# Minibinder variants against an arthropod low molecular weight phosphotyrosine protein phosphatase

Target phosphatase: MVKSVLFVCLGNICRSPIADAVFQHIIKTRDVEAQWKVDSAALIGYHTGKSPDTRARETLKKHNVLYNGKAREITKNDFLTFDYIFGMDESNIRELTNSKPSSSSAQIFLLGDFDPEGDRIIRDPYYDSGSEGFEKCYQQCVRSCNGFLDKLDKDGNLKA

Starting minibinder: DDDSEESEILREILEILEEIQERVEQLMEENPGDPVIRAMAKIIFRLLMIVVQKIRRQEDDDDQ

The predicted pose of the binder on its target:
């Protein structure tokens, strides 16, 4: 049975593309890629069709992580087709929760809740003048995606 | 009718905010180290988010 994850942030050009790319890389490394469908989306469609921010792309390249996705806006159908939907911060979680149809069984999680270091919020680095916030986002995504998969393997059932 | 008029106004505001965001992003690219311009960009994009969320909630109410 194939499981599915959707990573969501405000614009889908900084944080959620990194999470998407990192998760795809991790499932390949764990040899479980065939068991997962992975995607990312934005709460706001302003950047639809654009590649990730240059700093996000450079950060992923530095870590030899491939990504070729384009920004897109989340749809109501996403709540019906994805098992797990991750927000990067509390504002994302609030909007995802408010947007989820009552017929959806998707589980909405704050991605950083799975970070074993307890760094629960993945801050939006878009407005930074440099790339340090993108590296921090990358490291948080690595820890949290691994934490999620480790918990799922151990428990078979995720609880927040 | 009032809901339809409000919805049209919100979409007009959205278009204005998108234009402003484009201009502020141009300023941010031309002035990469200017913290005031970066703060402006952040504020405008957050207003854009608020308007989008308001419109989205109205569409959800109409769909029910």
């Amino acid at each position: 049975m194939v499981k599915s994850v959707l990573f969501v942030c405000l614009g889908n050009i900084c944080r959620s593309p990194i999470a998407d790319a990192v998760f795809q890389h991790i499932i390949k490394t764990r040899d479980v890629e065939a068991q997962w469908k992975v995607d990312s989306a934005a709460l706001i469609g302003y950047h639809t069709g654009k590649s990730p921010d240059t700093r996000a792309r450079e950060t992923l390249k530095k870590h030899n992580v491939l990504y070729n996705g384009k920004a897109r806006e989340i749809t109501k159908n996403d709540f019906l087709t994805f098992d797990y939907i991750f927000g990067m911060d509390e504002s994302n979680i609030r909007e995802l929760t408010n947007s989820k149809p009552s017929s959806s069984s998707a589980q909405i999680f704050l991605l950083g809740d799975f970070d074993p270091e307890g760094d629960r919020i993945i801050r939006d680095p878009y407005y930074d003048s440099g790339s340090e916030g993108f590296e921090k986002c990358y490291q948080q995504c690595v820890r949290s995606c691994n934490g999620f998969l480790d918990k799922l393997d151990k428990d078979g059932n995720l609880k927040a | 009718d009032d809901d339809s008029e409000e919805s049209e106004i919100l979409r007009e505001i959205l278009e204005i905010l998108e234009e402003i965001q484009e201009r502020v992003e141009q300023l941010m690219e031309e002035n990469p180290g200017d913290p005031v311009i970066r703060a402006m960009a952040k504020i405008i994009f957050r207003l854009l988010m608020i308007v989008v969320q308001k419109i989205r909630r109205q569409e959800d109410d109409d769909d029910q």

All structures and effects described here are predictions from computer models, and none has been checked by experiment.

## M49L

M49L was expected to help, and the variant became the template. In the binder's second helix, M49 had rested against target L10 and I44, and leucine kept both partners. Leucine is similarly hydrophobic but less flexible, so it may have filled this nonpolar spot with less loss of freedom. Elsewhere, binder R38 was no longer close to the like-charged target R55 and exchanged a hydrogen bond to the target D128 backbone for packing on target Y127. Binder V52 lost contact with target I44.

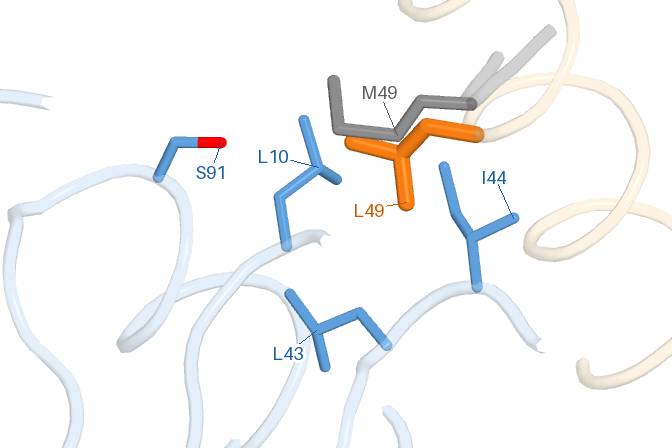
M49L near target L10, L43, I44 and S91, with the old side chain in gray, the new one in orange and target residues in blue. In every panel, a dashed line is a polar contact in that particular model; the description keeps to bonds found in a majority of the models.

## K42I

The change K42I was expected to hurt. K42, in the second helix, had lain against target Y127, whereas the isoleucine variant could not be placed on the target with confidence. Lysine's long, flexible chain may follow an aromatic face better than a short, branched one. The template kept K42.

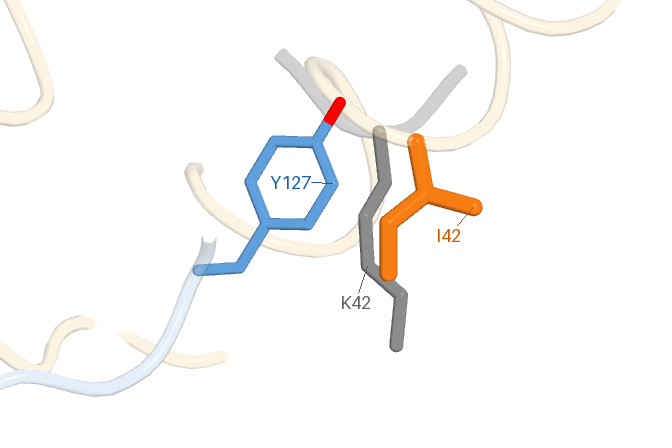
K42I beside target Y127.

## R57Q

R57Q was expected to make little difference. Neither arginine nor glutamine made a lasting target contact from this position late in the second helix, so removing the charge had no evident interaction to disturb. The template was left unchanged.

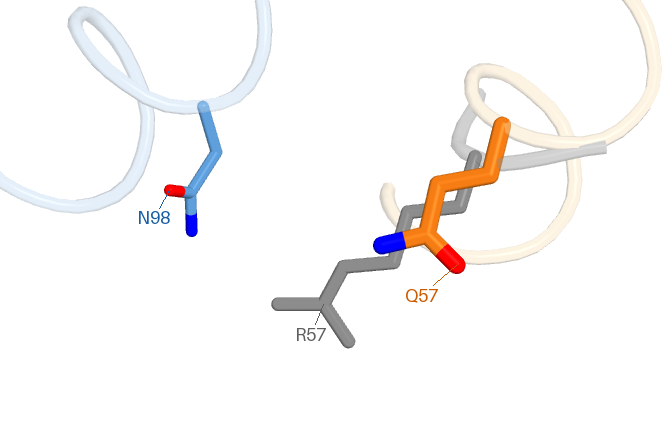
R57Q with target N98.

## L49N

Replacing binder L49 with asparagine was expected to hurt badly. Leucine had covered target L10 and I44, and with asparagine no reliable complex emerged. Those hydrocarbon side chains offer an amide no hydrogen-bond partners, which probably explains why methionine and leucine suited the position so much better. L49 was retained.

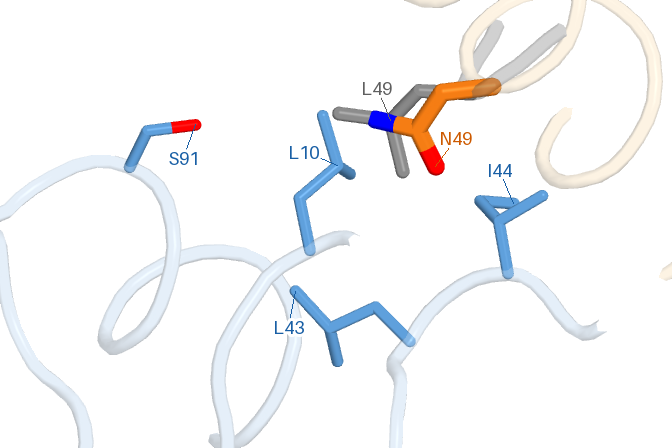
L49N among target L10, L43, I44 and S91.

## A41L/F45L

Together, A41L and F45L were expected to do substantial harm. In the second helix, A41 had sat against target Y127, while F45 had spanned target L10, I44 and Y46. The variant had no dependable binding pose. Leucine might have crowded the tyrosine at position 41, or covered less surface than the ring at position 45, but the paired changes could not be separated. Neither was kept.

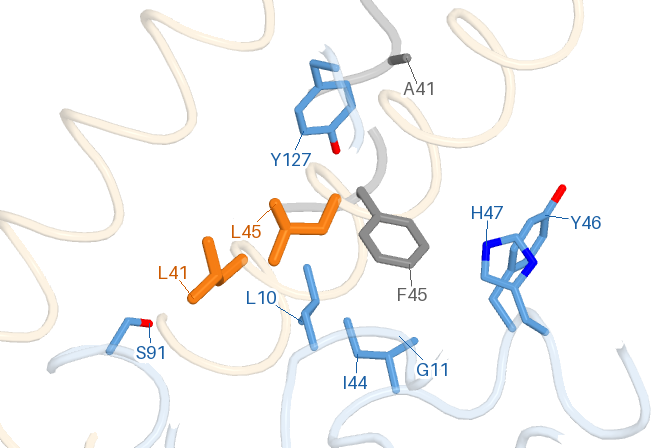
A41L/F45L with nearby target residues, including L10, I44, Y46 and Y127.

## D2A/E18Y

D2A/E18Y was expected to help greatly, and both changes entered the template. Position 2, at the start of the first helix, had no consistent target contact with either side chain. Farther along that helix, E18 had only leaned on target Y46. Y18 packed against both G45 and Y46 of the target and hydrogen-bonded to the Y46 backbone. Binder F45 also picked up contacts with target Y126 and Y127.

A broad ring can lie close to a loop at a glycine, where no side chain gets in the way. That made E18Y the more plausible source of the gain, although it was never tried without D2A.

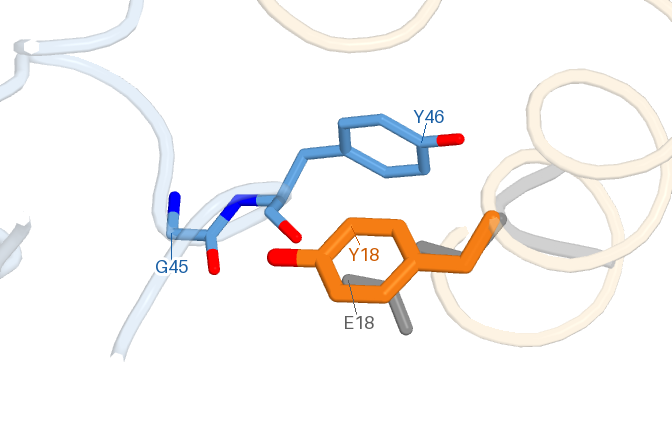
E18Y against target G45 and Y46.

## V52I

V52I was expected to hurt severely, despite adding only one carbon. V52, in the second helix, touched target I44 in the template, but the isoleucine variant had no trustworthy placement. Both residues are hydrophobic and branched near the backbone, so a shortage of room was a likelier cause than a chemical mismatch. Valine stayed.

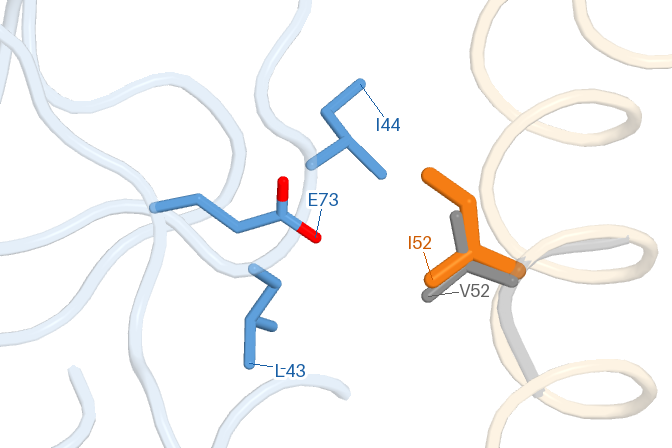
V52I near target L43, I44 and E73.

## R38Y

Tyrosine in place of binder R38 was expected to hurt. In this template, the arginine, early in the second helix, packed on target Y127 and hydrogen-bonded to the backbone of target Y127 and D128, though it also lay near the positive target R55. Y38 kept only the packing, and binder F45 lost its contact with Y127. Removing the possible charge repulsion apparently did not make up for these losses, and the change was dropped.

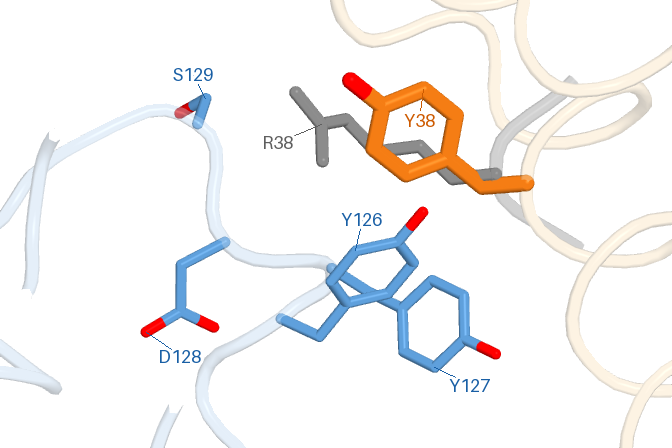
R38Y alongside target Y126, Y127, D128 and S129.

## M28F/A41P

The pair M28F/A41P was expected to hurt and was not carried forward. M28, in the first helix, had only grazed target Y126, while F28 packed on target Y127. P41 remained against Y127, as alanine had.

The surrounding contacts shifted. Binder E25 gained a hydrogen bond to target Y127, and binder Q53 and R56 gained bonds to target S99. Target Y46, however, lost its hydrogen bonds with binder Y18 and E25 and its packing with binder E22. The larger ring or a helix distortion from proline could have loosened that grip on Y46, and this variant did not distinguish between them.

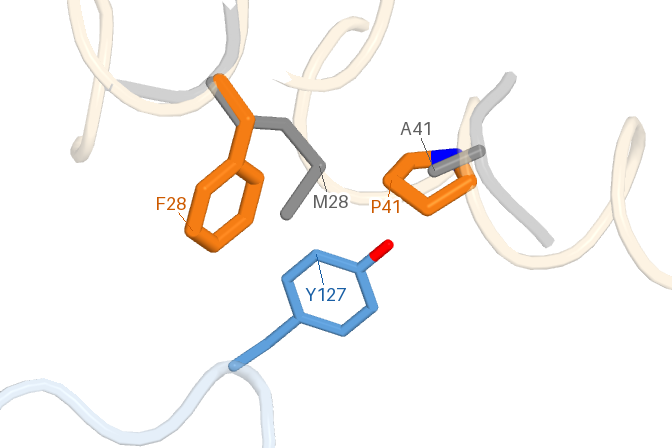
M28F/A41P near target Y127, with the old binder superimposed on the new pose.

## K42I on the D2A/E18Y/M49L template

On this template, K42I was again expected to hurt. This time the complex held together, with isoleucine touching target Y127 as lysine had, so the contacts did not explain the penalty. Isoleucine's different shape and weaker preference for helices were possible causes, as was the lost charge. K42 remained.

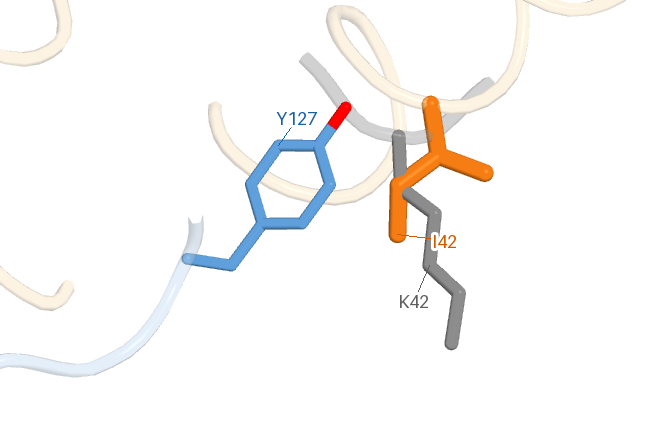
K42I and target Y127 in the D2A/E18Y/M49L background.

## R56E

The charge reversal R56E was expected to be very damaging. From the second helix, R56 had formed salt bridges with target E73 and E95 and a hydrogen bond to the backbone of target L43. With glutamate, no convincing pose was found. It would have put a negative charge between acidic partners and could not have donated the backbone hydrogen bond. The template kept arginine.

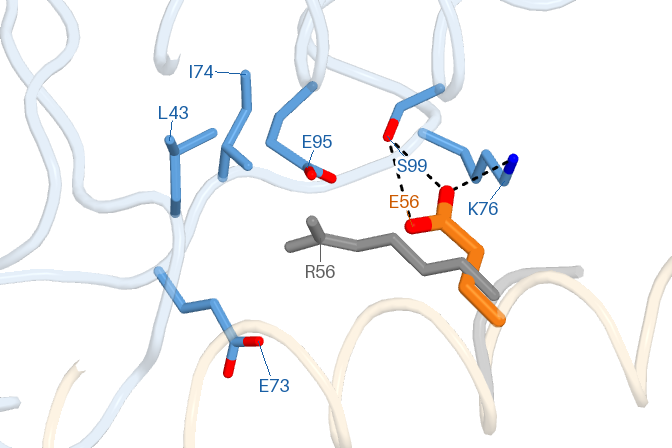
R56E amid target L43, E73, I74, K76, E95 and S99.

## L48I

L48I was expected to help and was adopted into the template. Both side chains packed on target I44 from the second helix, and no other contacts changed. Moving the branch closer to the backbone may have improved the fit against I44 or within the binder, but the contacts alone gave no explanation.

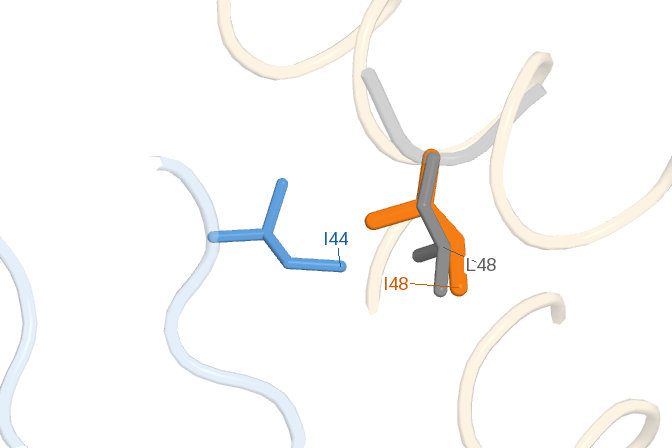
L48I next to target I44.

## A41E

A41E was expected to hurt considerably. Alanine's methyl group had met target Y127, and the glutamate variant lacked a credible docked structure. A carboxylate pressed against that ring would probably have lost contact with water without gaining a compensating charge partner. The change was discarded.

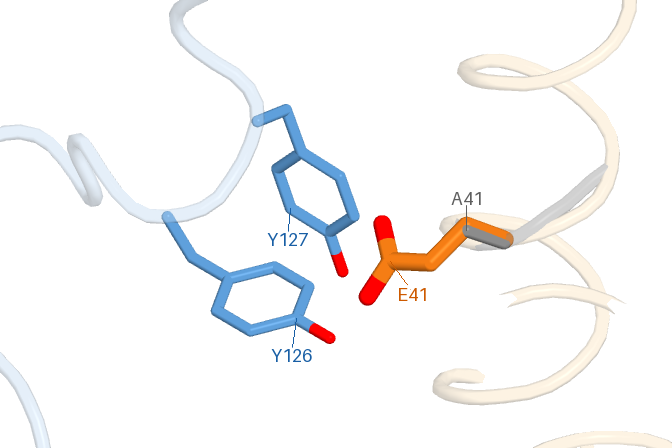
A41E near target Y126 and Y127, with the variant overlaid on the earlier design's pose.

## A41Y

Tyrosine at the same binder position, A41Y, was also expected to hurt badly. Where alanine had fitted against target Y127, the aromatic replacement left the binder's placement uncertain. Two tyrosines can stack, but this site may have had no room for a wide, rigid ring. A41 stayed in the template.

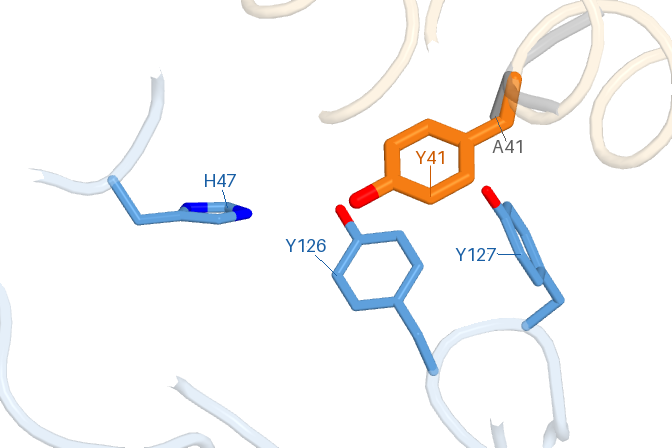
A41Y with target H47, Y126 and Y127, shown by placing the variant on the earlier design's pose.

## Y18V

Y18V was expected to hurt heavily. Binder Y18 had packed on target G45 and Y46 and hydrogen-bonded to the backbone of both, whereas valine gave no well-defined complex. Valine is short and has no polar group, so it probably could not reach or bond to the loop. Even the original glutamate had supported a pose, suggesting that reach and polarity mattered more here than hydrophobicity alone. Y18 was kept.

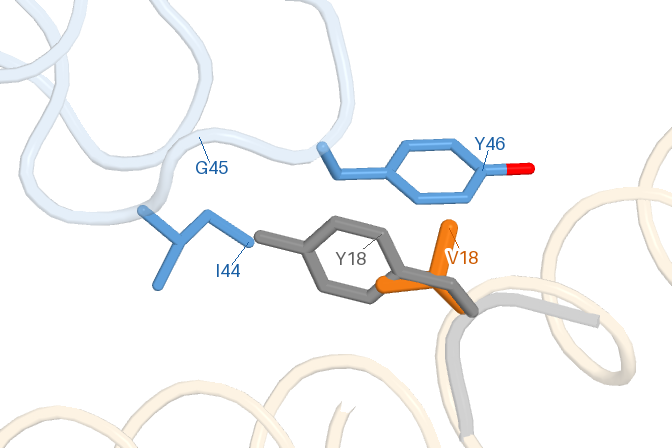
Y18V beside target I44, G45 and Y46, with the variant aligned to the earlier design's pose.

## Q21A

Shortening Q21 to alanine was expected to help, and Q21A joined the template. This first-helix position packed on target Y46 both before and after. Alanine favors helices and may have let the ring settle without having to accommodate a long polar side chain.

In the second helix, binder R57 gained a salt bridge with target E95 and packing on target N98. Binder F45 lost contact with target L10, and binder L49 with target E95. A small adjustment of the whole interface could therefore have contributed.

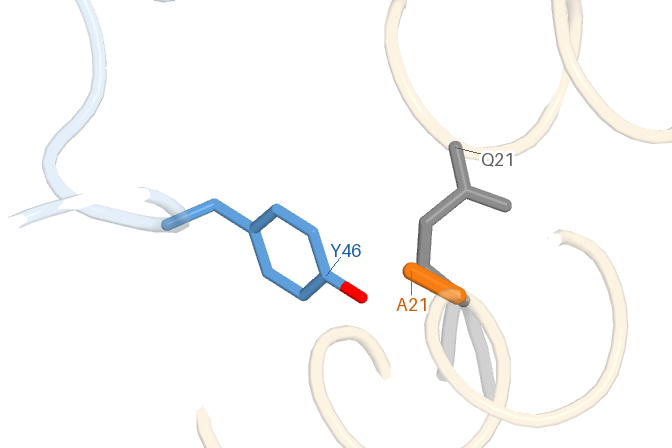
Q21A facing target Y46.

## R38K

R38K was expected to have essentially no effect. In this template, R38 only packed on target Y127, and lysine did the same, while binder M28 gained a contact with that tyrosine. A long, flexible, positive side chain seemed sufficient, in contrast to the ring tried earlier. With no clear advantage for lysine, R38 was retained.

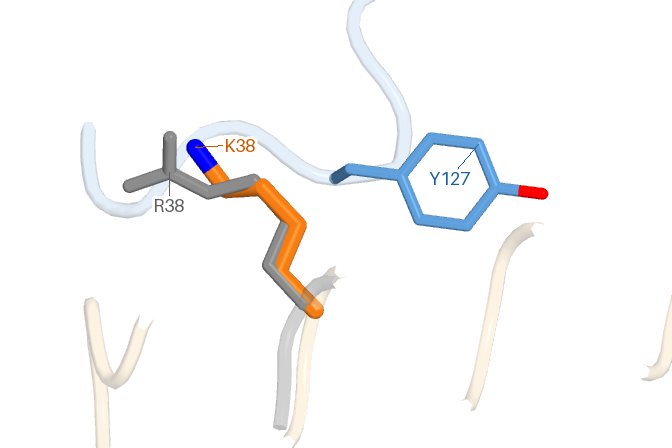
R38K at target Y127.

## A41M

A41M was expected neither to help nor to hurt appreciably. Methionine packed on target Y127, as alanine had. Binder A21 gained a backbone hydrogen bond to target Y46, and binder F45 and L49 recovered their contacts with target L10 and E95, respectively. Against that, binder V52 lost target I44, and binder R57 lost target E95 and N98.

Small size was thus not a strict requirement at position 41. Being uncharged and flexible, methionine could presumably adapt where glutamate and tyrosine could not. The template kept alanine.

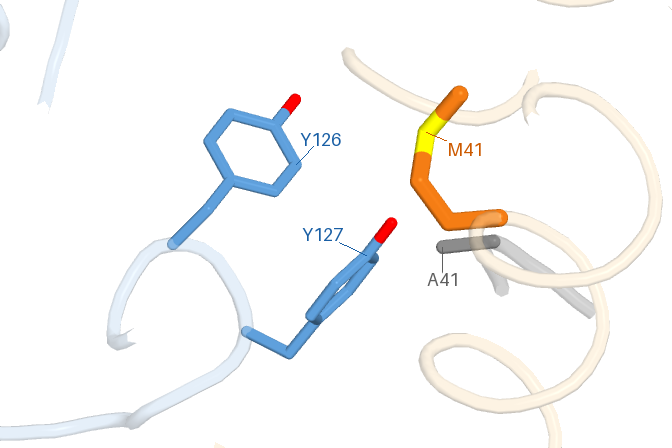
A41M near target Y126 and Y127.

## Final design

The best design carried D2A/E18Y/Q21A/L48I/M49L. Its complex was modelled with confidence, and it was expected to be a large improvement on the starting binder.

Final minibinder: DADSEESEILREILEILYEIAERVEQLMEENPGDPVIRAMAKIIFRLILIVVQKIRRQEDDDDQ

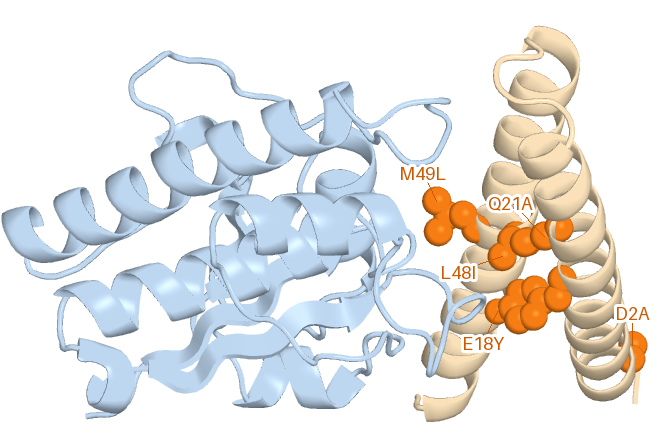
The whole final complex, with the target in pale blue, the binder in pale orange and side chains that differ from the start as orange spheres.

## What the predictions favored for this target

The predictions favored a closely fitted hydrophobic center, with binder F45, I48, L49 and V52 around target I44, and L49 also reaching target L10. Shape mattered: isoleucine was preferred to leucine at 48, leucine to methionine at 49, and valine to isoleucine at 52. F45 also met target Y46, Y126 and Y127, although it was never changed alone.

At target G45 and Y46, the models favored tyrosine at binder position 18, for packing and backbone hydrogen bonds, and alanine at 21. Binder E22 and E25 added hydrogen bonds to Y46. Target Y127 was best served by alanine or methionine at 41, arginine or lysine at 38, and lysine at 42.

The polar end of the interface called for complementary charges, most clearly binder R56 between target E73 and E95. In the final model, binder Q53 and R57 also engaged E95, and binder D60 and D63 paired with target K76, though the value of those contacts was not isolated.

The predictions argued most strongly against valine at binder position 18, glutamate or tyrosine at 41, asparagine at 49, isoleucine at 52 and a negative charge at 56. Tyrosine at 38 and isoleucine at 42 carried smaller but clear predicted costs.